# Substitutions in a minibinder against a TetR family repressor

The target is a TetR family bacterial transcriptional repressor from Wenxinia marina.

Target sequence: MKDLAGAAGMSAGNFYRYFSSKDAIIEAMVAHDLTEVDGAMRVVLGAGDPRETLLAALAERIDDAACRSDGAIWAEIEAAAIRRPAVRQSLERLEATIARSITRVFARMSGLPEAEAHSRFQAHAQLLIVIVKGATVQLGRGHEDAADHAELRRLVLRTVGQLLDDVATTARKTTE

Starting binder sequence: SLEEMREPFKEYAEENGGSDLEFDVAYKLLKIFIDDNGSPYSPEEIFELFKEAFDLVEELEDLD

Backbone model:
């Protein structure tokens, strides 16, 4: 087990940290995904049009999952979370971080303070996560039915766009 | 590049009885490792790293 890191002359020596158990492998994948999501969300928050930039980022994530068959991996991670508390906790931390980033985007779209967006639109942020997780799994299985895949992808992105529009509409009613 | 080596990795995994999931996990772990440590590795070193990742994934699969 140690020969791989030593034989390759590893500069960082991180290999065995990620591979010590099934839970550790899953935690490494979750942590890596969080890094990617955090980077994407910073771009969205800095964009001139955060709504459109978020939709583009989500489309890219869905397309990457389909291209690389990541949906099967994430389906296995979700299954593991049912029975393994460490995995459940890792996913809960990931989802909480993502939800906070989403409500920051909601605040940016609506002109609200971040705390208000978080308290008012937590369920909308969770729904977005639910939609993207399902799309990632379903569209990322590597299915060969291109027409059904394209239609589902289109409807997912349309539905997310409608969710974002509903947030903006509801936020404008806040001053009531 | 790592992407160009995906097909040879897939062939190795198939020849050694690996499932599609085992391959996908091994490949993802290799990518994470390289992203974390930079990319000074020769193609031969990367292939050896993949083989070790794949063997580890198979070993852990048997434990669970």
């Amino acid at each position: 087990m140690k020969d791989l890191a030593g034989a390759a002359g590893m500069s960082a020596g991180n290999f065995y940290r990620y591979f010590s158990s099934k839970d550790a492998i899953i935690e490494a994948m979750v942590a890596h995904d969080l890094t990617e999501v955090d980077g994407a969300m910073r771009v969205v928050l800095g964009a001139g049009d955060p709504r459109e930039t978020l939709l583009a980022a989500l489309a890219e994530r869905i397309d990457d999952a389909a291209c690389r068959s990541d949906g099967a991996i994430w389906a296995e991670i979700e299954a593991a979370a049912i029975r393994r508390p460490a995995v459940r906790q890792s996913l809960e931390r990931l989802e909480a971080t993502i939800a906070r980033s989403i409500t920051r985007v909601f605040a940016r779209m609506s002109g609200l303070p971040e705390a208000e967006a978080h308290s008012r639109f937590q369920a909308h942020a969770q729904l977005l996560i639910v939609i993207v997780k399902g799309a990632t799994v379903q569209l990322g299985r590597g299915h060969e039915d291109a027409a059904d895949h394209a239609e589902l992808r289109r409807l997912v992105l349309r539905t997310v766009g409608q969710l974002l529009d509903d947030v903006a509409t509801t936020a404008r009613k806040t001053t009531e | 590049s790592l992407e160009e080596m995906r097909e040879p990795f897939k062939e190795y995994a198939e020849e050694n009885g690996g499932s599609d999931l085992e391959f996908d996990v091994a490949y993802k772990l290799l990518k994470i490792f390289i992203d974390d440590n930079g990319s000074p590795y020769s193609p031969e070193e990367i292939f050896e790293l993949f083989k070790e990742a794949f063997d580890l994934v198979e070993e852990l699969e048997d434990l669970d």

All structures and binding changes described here are computed predictions, and none is confirmed by measurement.

Mutant 1. Glu61 to Phe yields a binder predicted to grip the target about as firmly as the parent sequence, the best design so far and here the starting one. The glutamate, in the binder's C-terminal loop, has no stable target contact, whereas the ring rests against target Lys22 and Ile25. This added packing brings no evident benefit, and the substitution is not kept.

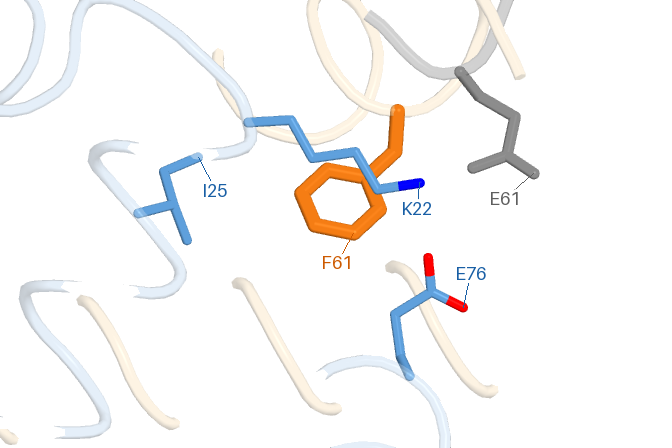
Glu61 to Phe with target Lys22, Ile25 and Glu76, showing the old side chain in gray, the new one in orange and target residues in blue. Each close-up shows one of several predicted models, with close polar atoms joined by dashes; a bond that most other predictions lack is treated as absent in the text.

Mutant 2. What Phe33 to Tyr, Glu52 to Met and Leu63 to Glu produce is tighter predicted binding. In binder helix 2, the ring at 33 keeps target Asn14 and Phe15 and exchanges Met10 for Tyr18 and Phe19. In helix 3, Met52 reaches target Ala12, Phe15 and Tyr16, where glutamate had no lasting contact. Loop position 63 stays off the interface. Fuller coverage of the target's aromatic patch may explain the gain, though no substitution is isolated. This mutant becomes the parent sequence.

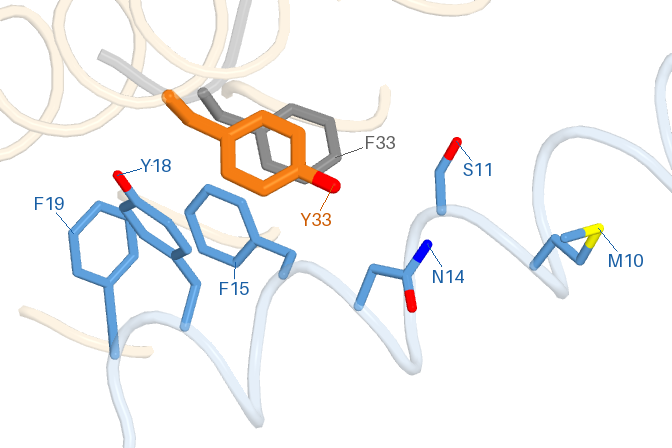
Phe33 to Tyr with target Met10, Asn14, Phe15, Tyr18 and Phe19.

Mutant 3. The binder bearing Ile32 to Tyr and Glu45 to Met is predicted to engage the target less tightly than the parent sequence does. Tyr32, in helix 2, retains target Met29 and His32 but loses Ala28, while Met45 in helix 3 picks up target Ala8. Binder Leu29 also loses target Met29. The large ring may fit poorly where isoleucine sat, and neither substitution is kept.

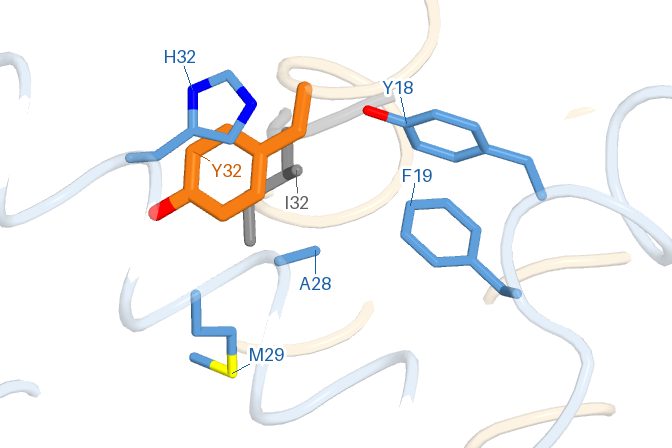
Ile32 to Tyr with target Ala28, Met29 and His32.

Mutant 4. Val57 to Ala with Glu61 to Phe yields a binder expected to grip the target more firmly than the parent sequence. Position 57, in helix 3, makes no consistent target contact in either form. Phe61 now lies against target Glu76, a different partner from those in mutant 1, and binder Leu56 gains target Phe15 and Tyr16. The smaller alanine may let its neighbors settle differently, although the parent sequence has also changed since mutant 1. Both substitutions are carried forward.

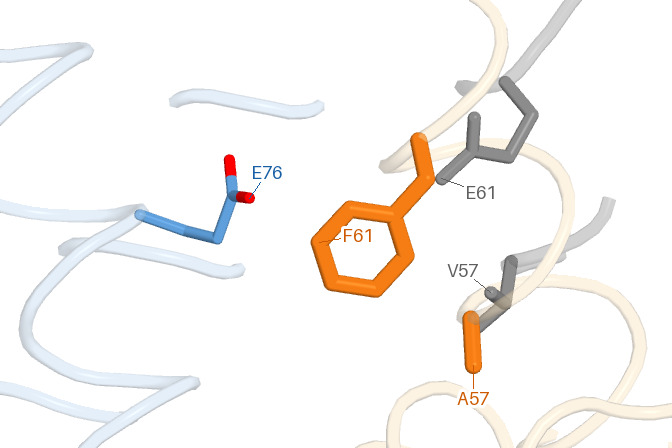
Glu61 to Phe and Val57 to Ala with target Glu76.

Mutant 5. Leu21 to His and Glu63 to Thr produce essentially unaltered predicted binding. His21, in helix 2, preserves the leucine's packing against target Ala72 and Ile73 and adds a hydrogen bond to Glu76, while position 63 only grazes the target in either form. The new bond may merely repay the cost of removing water from a polar ring. The parent sequence stands.

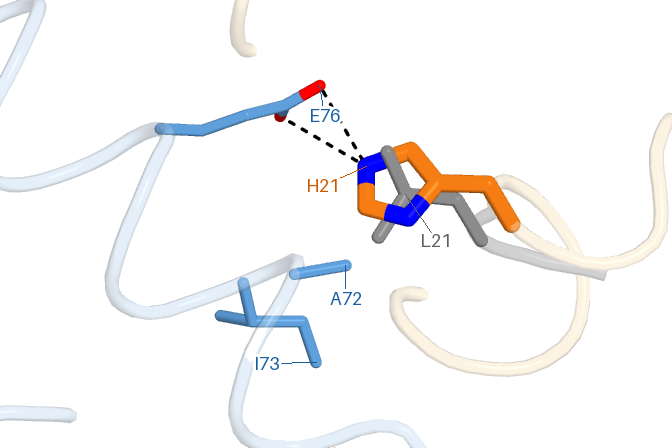
Leu21 to His with target Ala72, Ile73 and Glu76.

Mutant 6. The binder bearing Glu3 to Ala and Asp36 to Leu engages the target, in the model, about as tightly as the parent sequence does. Ala3, in helix 1, gives up a salt bridge to target Arg68. Leu36, in helix 2, still touches target Tyr18 but cannot form the aspartate's hydrogen bond to it. Neither polar interaction appears essential, and the parent sequence is retained.

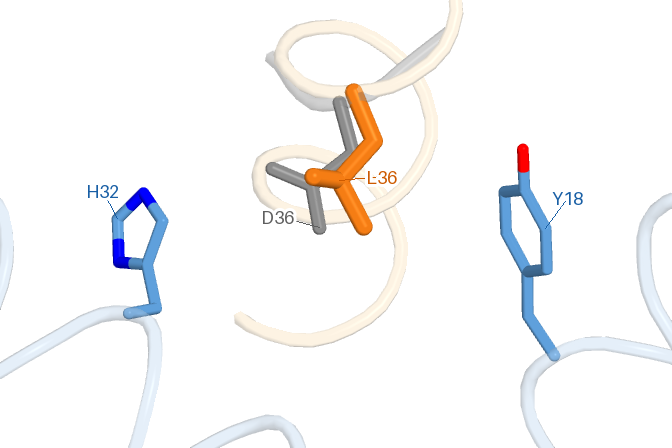
Asp36 to Leu with target Tyr18 and His32.

Mutant 7. Glu3 to Asp, Leu29 to Gly and Lys31 to Arg yield a binder with a weaker predicted grip than the parent sequence. Leu29, in helix 2, packs against target Phe19, Ile25 and Met29, whereas glycine only brushes the first two. Position 31 loses a marginal contact with target Glu36, and Asp3 loses the salt bridge that seemed dispensable in mutant 6. Glycine is the likeliest cause, since it leaves a hydrophobic site empty and tends to destabilize helices. The mutant is discarded.

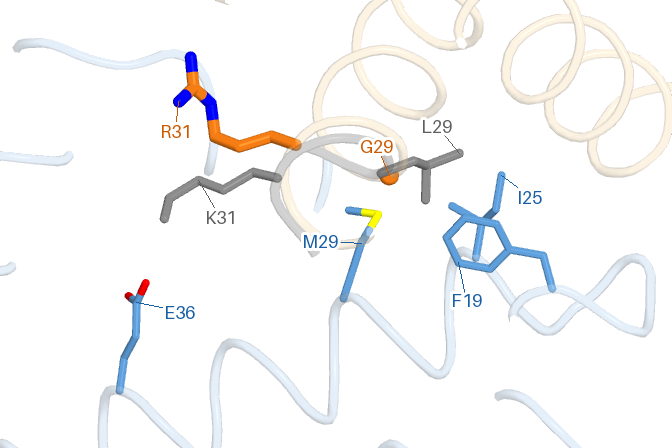
Leu29 to Gly and Lys31 to Arg with target Phe19, Ile25, Met29 and Glu36.

Mutant 8. What Asp24 to Tyr, Tyr33 to Ile and Glu45 to Thr produce is weaker computed binding. Tyr24, in helix 2, trades a hydrogen bond with target Ser69 for packing against Asp70 and Ile73. Ile33 keeps only Phe19 of the tyrosine's four target partners, and Thr45 has no stable contact. The binder shifts, breaking the salt bridge from its Lys28 to target Asp70. Lost aromatic packing plausibly contributes, but the effects cannot be separated. None of the three is kept.

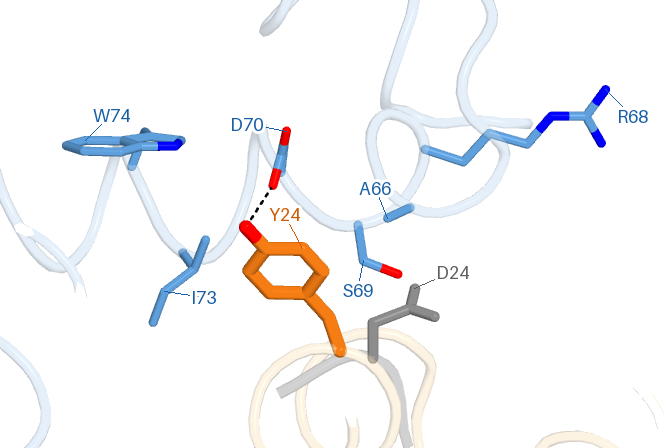
Asp24 to Tyr with target Arg68, Ser69, Asp70 and Ile73.

Mutant 9. The binder bearing Asp24 to Tyr, Val25 to Ile and Leu49 to Tyr is predicted to engage the target about as tightly as the parent sequence does. Tyr24 touches target Ser69 without the hydrogen bond, and Tyr49 in helix 3 keeps target Ser11 but loses Phe15. Binder Ile25, in helix 2, meets target Ile73 as valine did, while binder Phe61 gains target Ile77 and Ala80. Gains and losses may cancel, and the parent sequence stays.

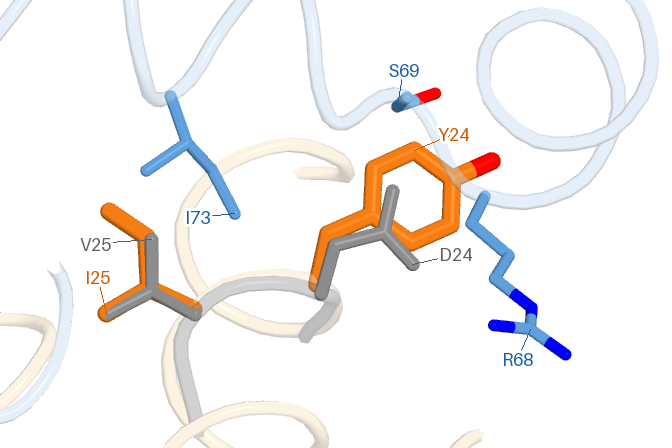
Asp24 to Tyr and Val25 to Ile with target Arg68, Ser69 and Ile73.

Mutant 10. Tyr33 to Phe, Met52 to Gln and Leu60 to Ile yield a binder modelled to grip the target less firmly than the parent sequence. Phe33 holds target Phe15 and Tyr18 but loses Asn14 and Phe19. Gln52 keeps the methionine's partners, placing a polar amide on a largely nonpolar patch. Ile60, in helix 3, adds target Ile26 and a backbone hydrogen bond to Lys22. The first two changes may outweigh these additions, and the mutant is dropped.

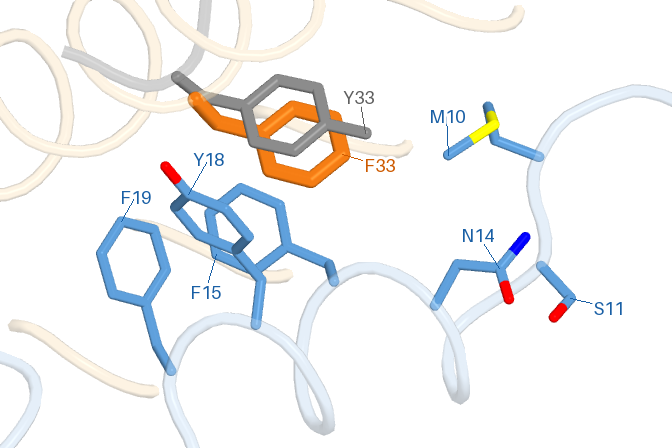
Tyr33 to Phe with target Asn14, Phe15, Tyr18 and Phe19.

Mutant 11. Leu29 to Asn, Tyr33 to Met and Asp36 to Glu produce far weaker predicted binding. Asn29 loses target Met29 and sets a polar group against Phe19 and Ile25, while Met33 loses target Asn14 and Phe15. The binder changes position, and its Asp35 no longer hydrogen bonds to target His32. Glu36 gains a salt bridge to target Arg17 and a hydrogen bond to His32, which apparently cannot compensate for the disturbed hydrophobic center. The parent sequence is unchanged.

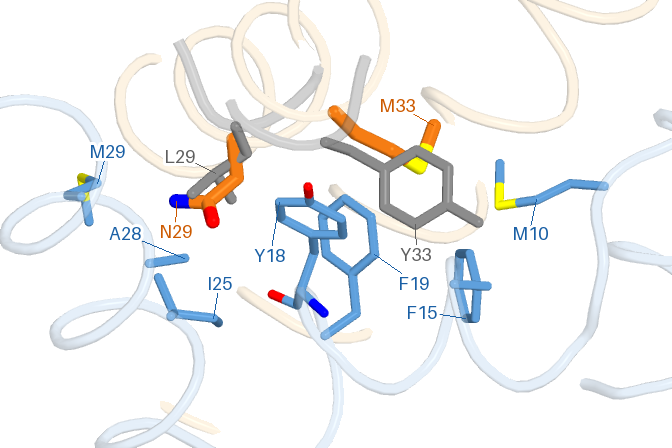
Tyr33 to Met and Leu29 to Asn with target Phe15, Tyr18, Phe19, Ile25 and Met29.

Mutant 12. The binder bearing Val25 to Ile alone is expected to engage the target more tightly than the parent sequence does. The side chain still meets only target Ile73, but binder Phe61 gains target Ile26 and Ile77. The extra methylene may improve the local fit and help seat that ring. Phe61 also reaches target Ile77 in mutant 9, where the other substitutions may mask the benefit. This mutant becomes the parent sequence.

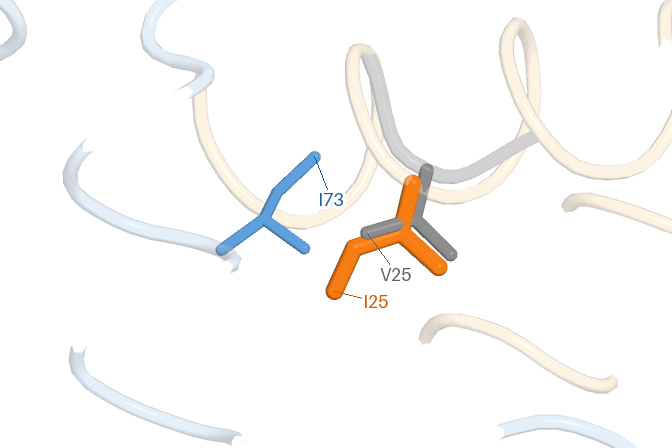
Val25 to Ile with target Ile73.

Mutant 13. Glu45 to Gln yields a binder predicted to grip the target about as firmly as the parent sequence. The glutamate only skims target Ala7, and glutamine makes no persistent contact. Charge at this peripheral position seems to matter little, and Glu45 is retained.

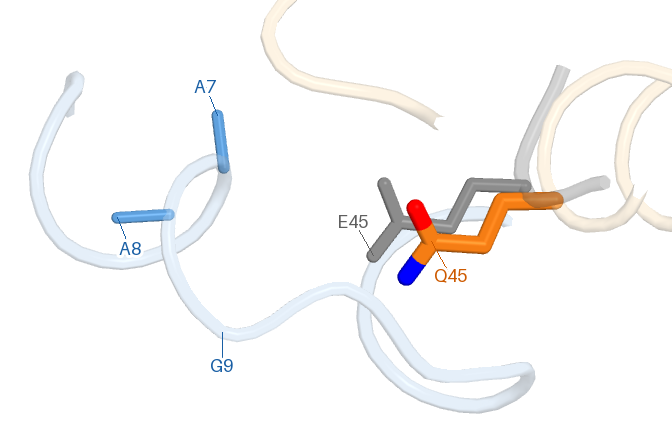
Glu45 to Gln with target Ala7, Ala8 and Gly9.

Mutant 14. What Lys28 to Arg, Leu56 to Met and Leu60 to Gln produce is weaker modelled binding. Arg28, in helix 2, preserves the packing against target Met29 and Ile73 and the salt bridge to Asp70. In helix 3, Met56 loses target Ile25, and Gln60 loses target Ile26 while gaining Ser21 and a hydrogen bond to the Lys22 backbone. Poorer coverage of the two target isoleucines is a plausible cause, though several other contacts also change. The substitutions are not kept.

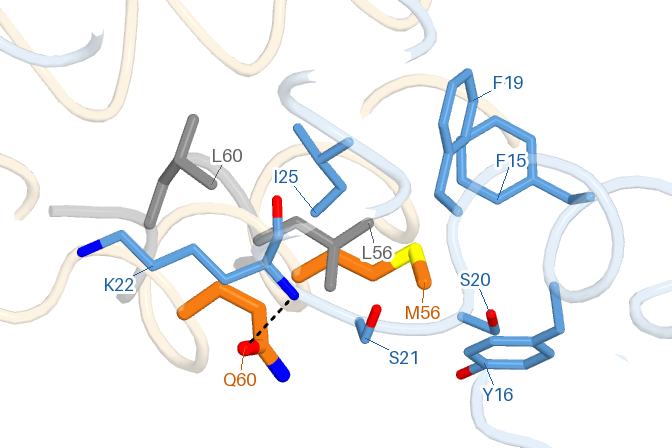
Leu56 to Met and Leu60 to Gln with target Phe15, Tyr16, Phe19, Lys22 and Ile25.

Mutant 15. The binder bearing Leu29 to Tyr and Ile32 to Thr is predicted to engage the target far less tightly than the parent sequence does. Tyr29 leaves target Met29, reaches Ala24 and Ala28, and hydrogen bonds to the Tyr18 backbone. Thr32 gives up target Ala28 and Met29 and hardly meets His32. The binder is displaced, losing the hydrogen bond from its Asp35 to target His32, which suggests that the ring cannot be accommodated in the original arrangement. The mutant is discarded.

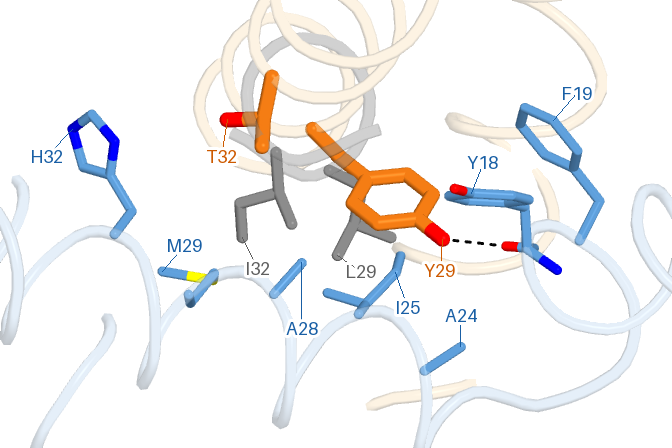
Leu29 to Tyr and Ile32 to Thr with target Tyr18, Phe19, Ala28, Met29 and His32.

Mutant 16. Leu29 to Val, Asp36 to Ser and Tyr41 to Arg yield a binder with about the same computed grip as the parent sequence. Val29 keeps only target Phe19, Ser36 preserves the hydrogen bond to target Tyr18, and loop position 41 has no stable contact before or after. The contacts do not explain why losing target Ile25 and Met29 costs so little, but a compact aliphatic residue at 29 may be sufficient. The parent sequence stands.

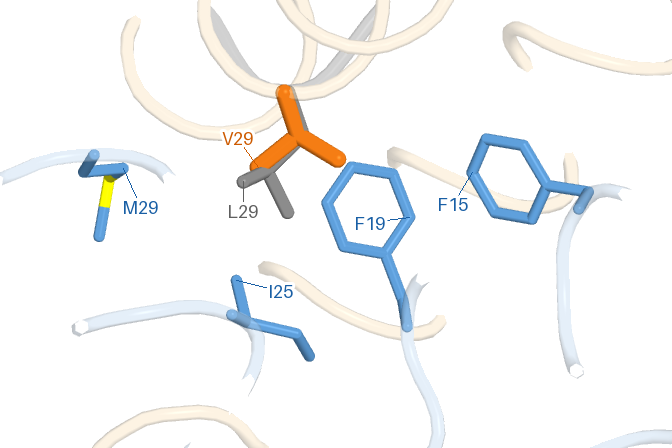
Leu29 to Val with target Phe19, Ile25 and Met29.

Mutant 17. Asp62 to His leaves predicted binding essentially unaltered. In the binder's C-terminal loop, a glancing contact with target Lys22 becomes a backbone hydrogen bond. Such a bond, probably exposed to competing water, appears to add little, and Asp62 is retained.

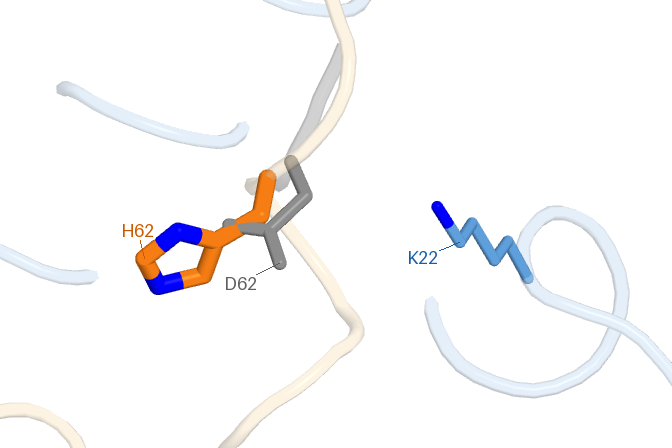
Asp62 to His with target Lys22.

Mutant 18. The binder bearing Asp20 to Ser and Leu29 to Tyr is expected to engage the target far less tightly than the parent sequence does. Position 20, in helix 2, stays off the interface. Tyr29 again hydrogen bonds to the backbone of target Tyr18, and the binder moves, breaking the hydrogen bonds from its Asp35 and Asp36 to target His32 and Tyr18. Because Ile32 is intact here, the resemblance to mutant 15 points to an oversized residue at 29. Neither substitution is kept.

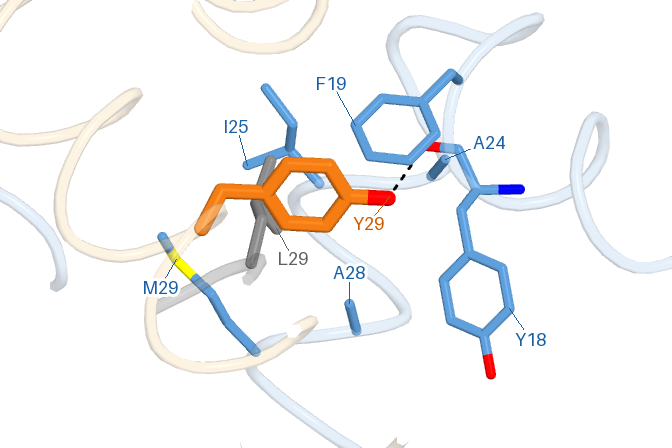
Leu29 to Tyr with target Tyr18, Phe19, Ala24, Ile25 and Ala28.

Mutant 19. Met52 to Val yields a binder predicted to grip the target about as firmly as the parent sequence. Valine keeps target Phe15 and Tyr16 and exchanges Ala12 for Leu4. Nonpolar character may matter more than length here, and Met52 is retained.

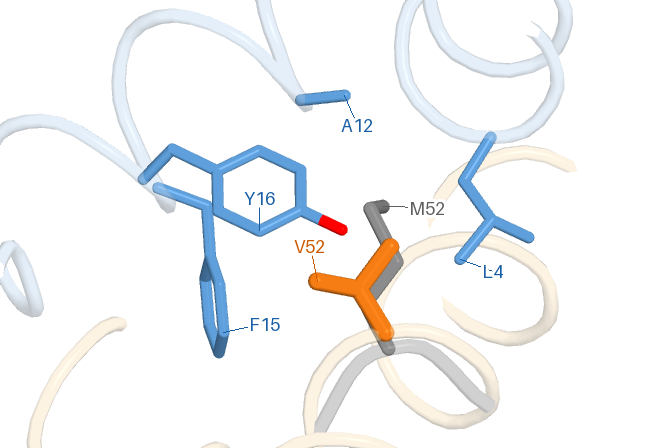
Met52 to Val with target Leu4, Ala12, Phe15 and Tyr16.

The best design overall is mutant 12, which is predicted to bind far more tightly than the starting binder and has a confidently modelled interface. It carries Val25 to Ile, Phe33 to Tyr, Glu52 to Met, Val57 to Ala, Glu61 to Phe and Leu63 to Glu.

Final binder sequence: SLEEMREPFKEYAEENGGSDLEFDIAYKLLKIYIDDNGSPYSPEEIFELFKMAFDLAEELFDED

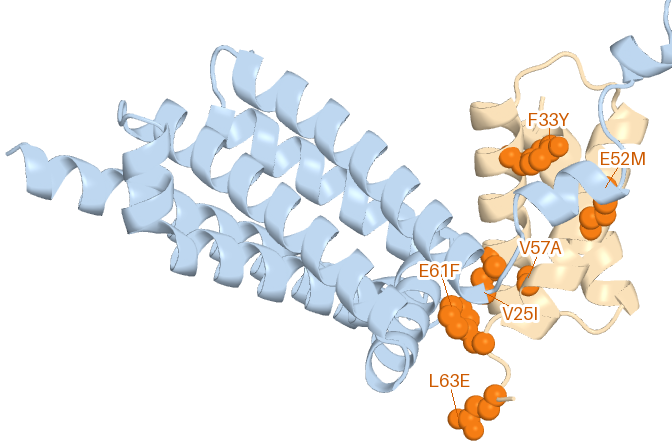
The whole final complex, with the target in pale blue, the binder in pale orange and side chains that differ from the start as orange spheres.

The predictions favor a binder that covers the target's hydrophobic surface with closely fitting side chains from helices 2 and 3. Binder position 29, facing target Phe19, Ile25 and Met29, suits leucine and tolerates valine. Tyrosine is preferred at 33, against target Phe15, Tyr18 and Phe19, and isoleucine at 32 and 25, against target Ala28 and Ile73 respectively. Along helix 3, the favored residues are methionine or valine at 52 and leucine at 56 and 60, spanning target Phe15, Tyr16, Ile25 and Ile26. Phe61, accompanied by Ala57, extends the packing to target Ile77. Many of these preferences are inferred from combined substitutions.

Among polar contacts, the best design keeps the salt bridge from binder Lys28 to target Asp70 and the hydrogen bond from binder Asp35 to target His32, while binder positions 3, 21, 36, 45 and 62 tolerate some change. The predictions argue against glycine, asparagine and especially tyrosine at 29, against nonaromatic residues at 33, and against trading central hydrophobic packing for additional hydrogen bonds.